Mutating an antibody Fv against a bacterial DUF4248 domain-containing protein

The target is a bacterial DUF4248 domain-containing protein, or possibly one domain of it: MEDFINRSYTKKELGLMYFPESMPRTAVNHLMSWIRRCQPLWDELQEMGYEKTCKSFTPKQVKAIIDNLGEPGY

The starting Fv, numbered sequentially along each chain: VH: QVQLVQSGSELKKPGASVKVSCKASGYTFTDYAIHWVRQAPGQGLEWMGWIITLFGFTTYADDFKGRFVFSLDTSVSTAYLQISSLKAEDTAVYYCARIDYYDDGSSYWGQGTLVTVSS VL: DIVMTQSPLSLPVTPGEPASISCKSSQSLFNSFFGLDYLAWYLQKPGQSPQLLIYWASKRASGVPDRFSGSGSGTDFTLKISRVEAEDVGVYYCKQFRGLSAFGQGTKLEIK

All structures and outcomes here are computed predictions, not measurements.

The first trial is heavy-chain Y101N in CDR-H3, where the tyrosine rests against target E21 and shares a backbone hydrogen bond with it. Predicted binding stays level, so the starting design remains the reference, the design each trial is built on and compared with. The asparagine keeps the backbone bond and trades the ring's packing for another hydrogen bond to E21, which suggests that the ring is dispensable.

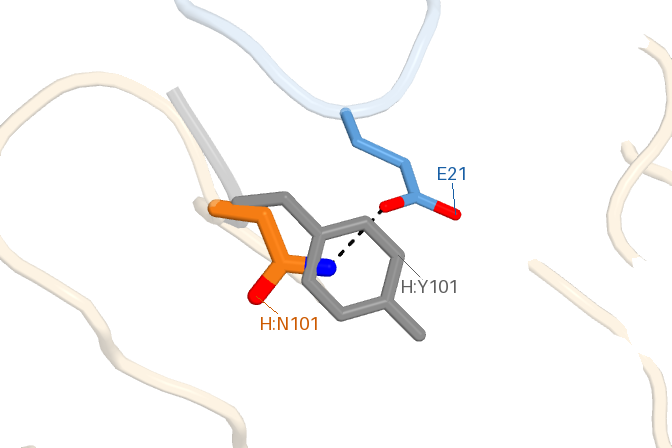
Heavy-chain Y101N beside target E21, with the old side chain gray, the new one orange and target residues blue. Each close-up shows one of several predicted models, with close polar atoms joined by dashes; the text goes by what most predictions agree on, which may be fewer bonds.

Next is heavy-chain T58N + Y101R. T58, in CDR-H2, hydrogen-bonds to target E2, and Y101 lies against target E21. The pair is likely a setback for predicted binding and is dropped. N58 only grazes E2, while R101 keeps the backbone bond and adds a salt bridge to E21. Pairing opposite charges need not pay for the water they shed, though I can't tell which mutation does the harm.

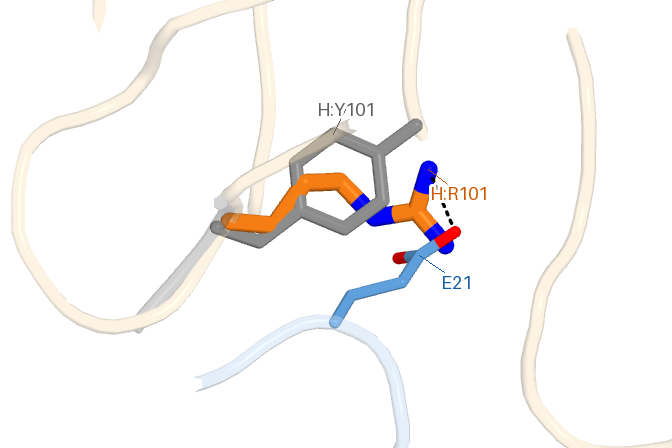
Heavy-chain Y101R with target E21.

Heavy-chain Y32W + F57W enlarges the CDR-H1 ring on target M23 and the CDR-H2 ring on target M17. My read of the prediction is a probable loss in affinity, so the reference stands. W32 additionally reaches target S22 and W57 reaches target E13, but heavy-chain I52 and F55 both lose M17. The extra bulk may be displacing useful neighbors.

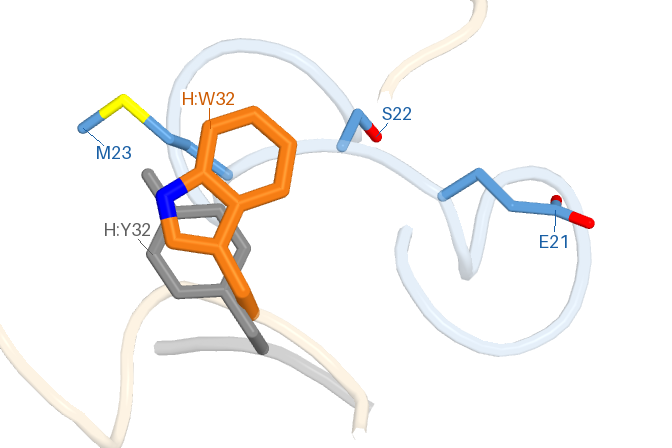
Heavy-chain Y32W with target E21, S22 and M23.

The following trial is heavy-chain I52S + light-chain F34L. I52, in CDR-H2, sits on target L16 and M17, and F34, in CDR-L1, covers target F19 and H30. This variant is expected to bind far less tightly than the reference and is discarded. No reliable bound structure emerges, so there are no new contacts to inspect. Shrinking hydrophobic side chains on two separate patches plausibly removes too much packing.

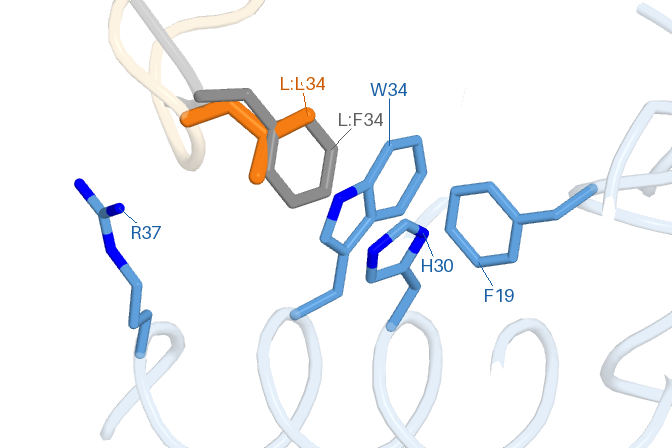
Light-chain F34L with target F19, H30, W34 and R37.

Heavy-chain F57Y adds a hydroxyl to the ring lying on target M17. The computed call on binding is favorable, and this becomes the reference. The tyrosine still sits on M17, so the contacts don't explain the gain. Possibly a polar tip suits a ring that is only partly buried.

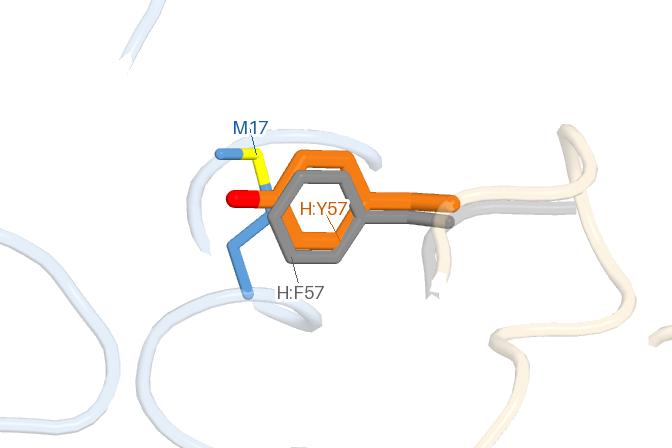
Heavy-chain F57Y against target M17.

Then comes heavy-chain F55Y + D103Y. F55, in CDR-H2, contacts target E13 and M17, while D103, in CDR-H3, hydrogen-bonds to target T26 and the backbone of target M23. Predicted binding drops sharply, and neither mutation is kept. The modelled complex is too uncertain to read. A bulky ring probably can't reproduce the aspartate's short polar links, but the hydroxyl at 55 could also be a problem.

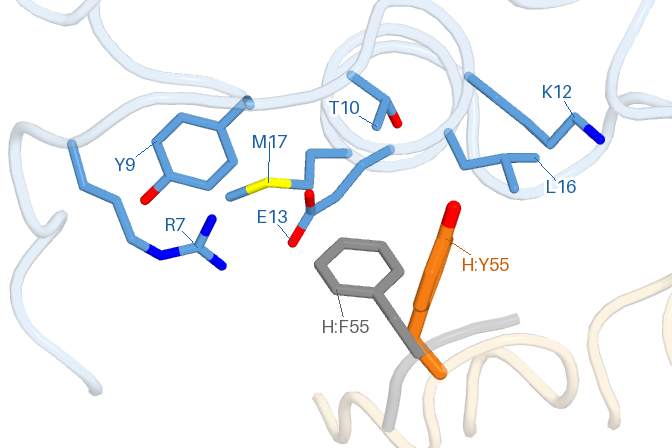
Heavy-chain F55Y near target Y9, K12, E13, L16 and M17.

Light-chain F33R replaces a CDR-L1 ring that leans on target W34 and R37. It is likely a step backward in predicted affinity, so the phenylalanine stays. The arginine still touches W34 and its backbone hydrogen-bonds to R37, but the packing against R37 is gone. I suspect a neutral ring suits this helix face better than a positive charge next to the target's own arginine.

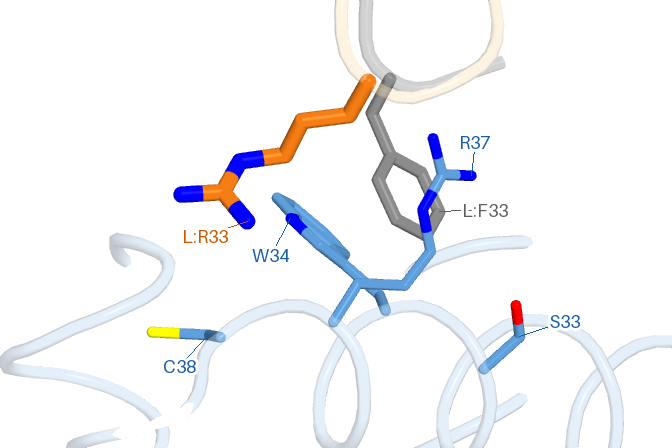
Light-chain F33R with target S33, W34 and R37.

Heavy-chain I52M + Y102T changes the isoleucine on target L16 and M17, along with the CDR-H3 tyrosine that spans target F19, E21, S22 and H30. I read the prediction as a probable large loss in affinity, and the reference is unchanged. The variant finds no dependable placement on the target. Threonine is presumably too short to cover the tyrosine's patch, although methionine may also fit poorly in place of the branched isoleucine.

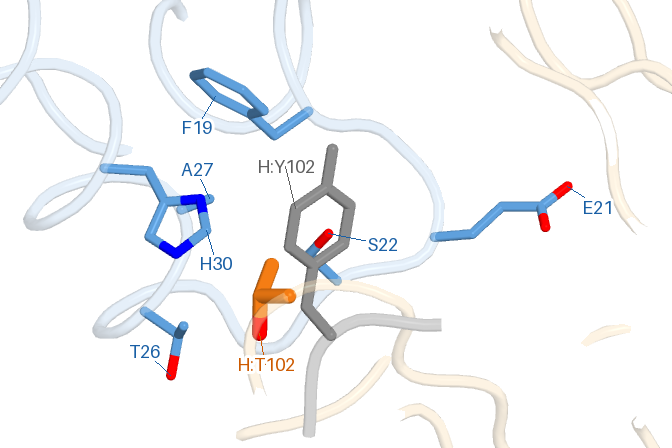
Heavy-chain Y102T with target F19, E21, S22 and H30.

Next is heavy-chain F55I + light-chain F97W. F55 lies across target E13 and M17, whereas F97, in CDR-L3, only brushes target E21. The prediction says this variant should bind more tightly than the reference, and both mutations carry forward. I55 keeps the old contacts and adds target Y9, while W97 remains marginal. Elsewhere, heavy-chain D31 gains a salt bridge to target K12, and heavy-chain A33 and W50 meet target P20 and G73, respectively. A compact side chain at 55 may let the heavy chain settle better, but the credit belongs to the pair.

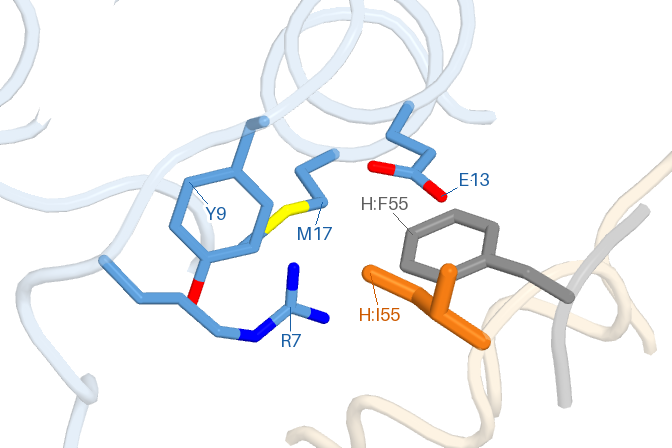
Heavy-chain F55I with target Y9, E13 and M17.

Heavy-chain Y32H + light-chain N31D alters the tyrosine on target S22 and M23, plus a CDR-L1 asparagine with no lasting target contact. The predicted effect on binding is favorable, making this the new reference. H32 keeps only M23, and light-chain D31 still makes no consistent contact, so the contacts offer no explanation. A smaller ring could fit more comfortably, or the aspartate could act through charge or loop shape.

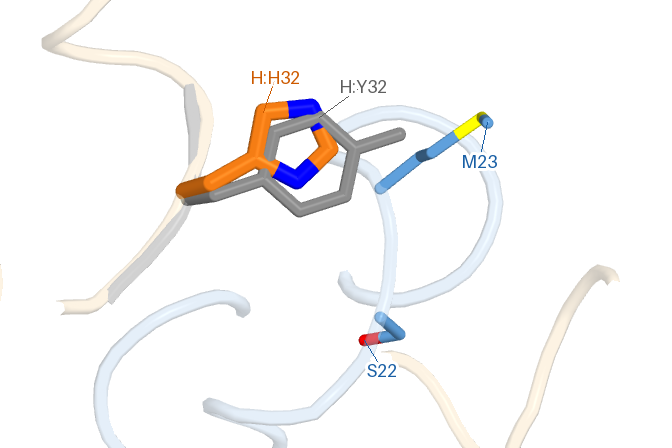
Heavy-chain Y32H beside target S22 and M23.

In heavy-chain D103E + light-chain F34L, the residues replaced are the aspartate bonded to target M23 and T26 and the ring over target F19 and H30. Modelled binding falls, and the pair is left behind. E103 holds T26 but loses the hydrogen bond to the M23 backbone, and L34 holds H30 but loses F19. Heavy-chain D100 also comes off target E21 and S22. Both swaps look conservative, yet the longer acid may overshoot and the leucine may cover too little.

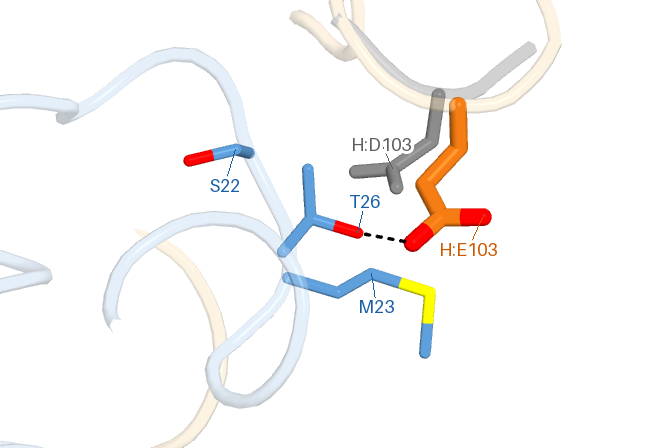
Heavy-chain D103E with target S22, M23 and T26.

Heavy-chain D31W + I99N replaces the CDR-H1 aspartate that pairs with target K12 and touches target P24, and a CDR-H3 isoleucine that skims target P20, E21 and S22. This is likely a major setback for predicted binding, so the reference holds. W31 lies on target M23 and P24 but gives up the salt bridge. E21 gains polar links to heavy-chain N99 and H35 and light-chain K95, while heavy-chain Y102 loses its backbone bond to E21 and its contact with target F19. The new links apparently don't make up for what is disturbed.

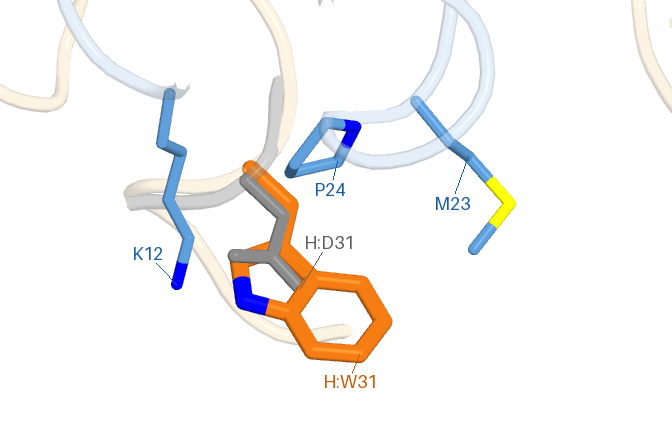
Heavy-chain D31W with target K12, M23 and P24.

Heavy-chain I55W + D100Y puts large rings where isoleucine meets target Y9, E13 and M17 and where a CDR-H3 aspartate meets target E21 and S22. Going by the prediction, I read this as a probable steep loss in affinity, and it isn't kept. No trustworthy binding geometry results. Crowding at either site is plausible, and both variants that enlarge position 55 fare badly, though each carries another mutation.

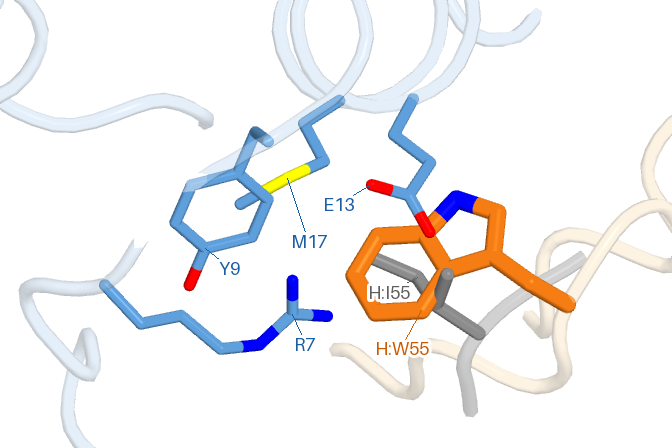
Heavy-chain I55W with target Y9, E13 and M17.

Heavy-chain T58N now appears alone, in a reference whose T58 makes only glancing contact with target E2. The variant is predicted to bind about as well as the reference, which stays in place. N58 is just as loosely engaged, and heavy-chain T59 loses target G73. This edge seems to contribute little. That points toward Y101R in the earlier T58N + Y101R loss, but only tentatively, since T58 hydrogen-bonded to E2 then.

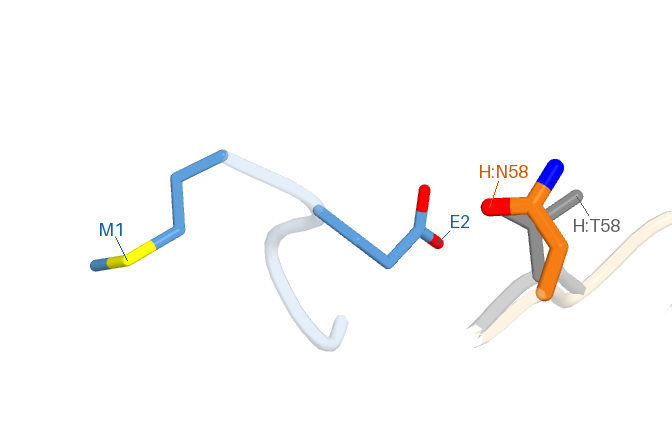
Heavy-chain T58N near target M1 and E2.

Heavy-chain L54K + T58P changes the CDR-H2 leucine lying along target K12, E13 and L16, and the threonine near target E2. The computed call on binding is strongly unfavorable, so both are dropped. K54 touches the same residues and P58 has no stable contact. Heavy-chain D31 loses its salt bridge to K12, I52 loses target P20, and Y57 loses a hydrogen bond that it makes in the reference to the backbone of target P72. The lysine may repel K12, the proline may distort the strand, or both.

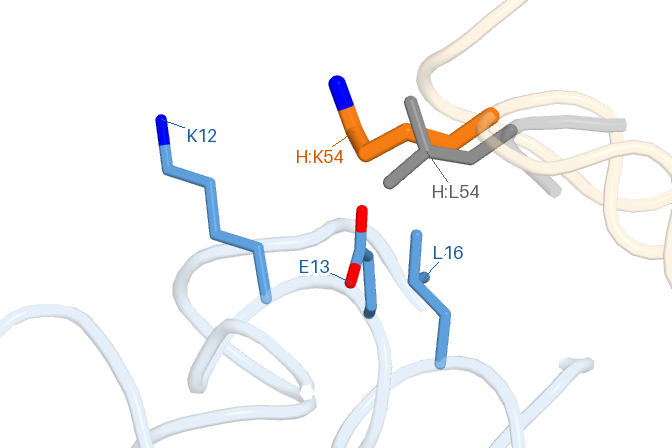
Heavy-chain L54K with target K12, E13 and L16.

The best design carries heavy-chain Y32H + F55I + F57Y and light-chain N31D + F97W. It has a confidently modelled interface and is predicted to bind far better than the starting Fv.

Its sequence: VH: QVQLVQSGSELKKPGASVKVSCKASGYTFTDHAIHWVRQAPGQGLEWMGWIITLIGYTTYADDFKGRFVFSLDTSVSTAYLQISSLKAEDTAVYYCARIDYYDDGSSYWGQGTLVTVSS VL: DIVMTQSPLSLPVTPGEPASISCKSSQSLFDSFFGLDYLAWYLQKPGQSPQLLIYWASKRASGVPDRFSGSGSGTDFTLKISRVEAEDVGVYYCKQWRGLSAFGQGTKLEIK

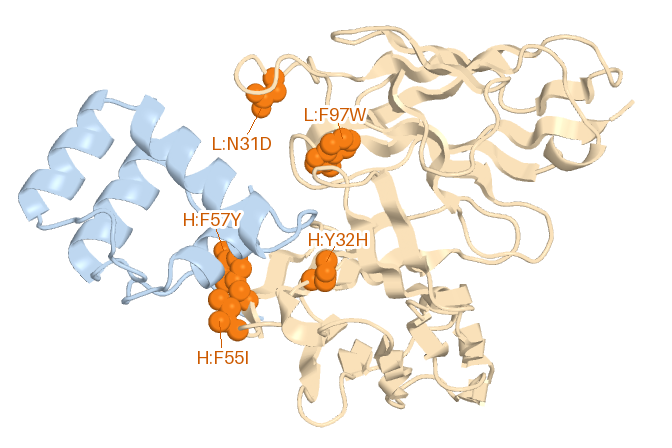
The whole final complex, with the target pale blue, the binder pale orange and side chains that differ from the start as orange spheres.

On the target helix bearing K12, E13, L16 and M17, the predictions favor compact hydrophobic side chains at heavy-chain 52, 54 and 55, with an aspartate at heavy-chain 31 facing K12. Tyrosine at heavy-chain 57 is the one gain isolated by a single mutation, and in the final model it spans target F4, M17 and P72.

Along the target loop from F19 to M23, they favor keeping CDR-H3 intact: backbone bonds to E21, a broad ring at heavy-chain 102, and short acids at 100 and 103, the latter bonding to target M23 and T26. Light-chain 33 and 34 do best as phenylalanines, covering target W34 and R37 and target F19 and H30, respectively. Heavy-chain 58 and 101 each tolerate asparagine.

The predictions disfavor a positive charge at light-chain 33. Less certainly, because those mutations come in pairs, they also disfavor lysine at heavy-chain 54, proline at 58, arginine at 101, extra bulk at 31, 32, 55, 57, 100 or 103, and trimming heavy-chain 52 or 102 or light-chain 34.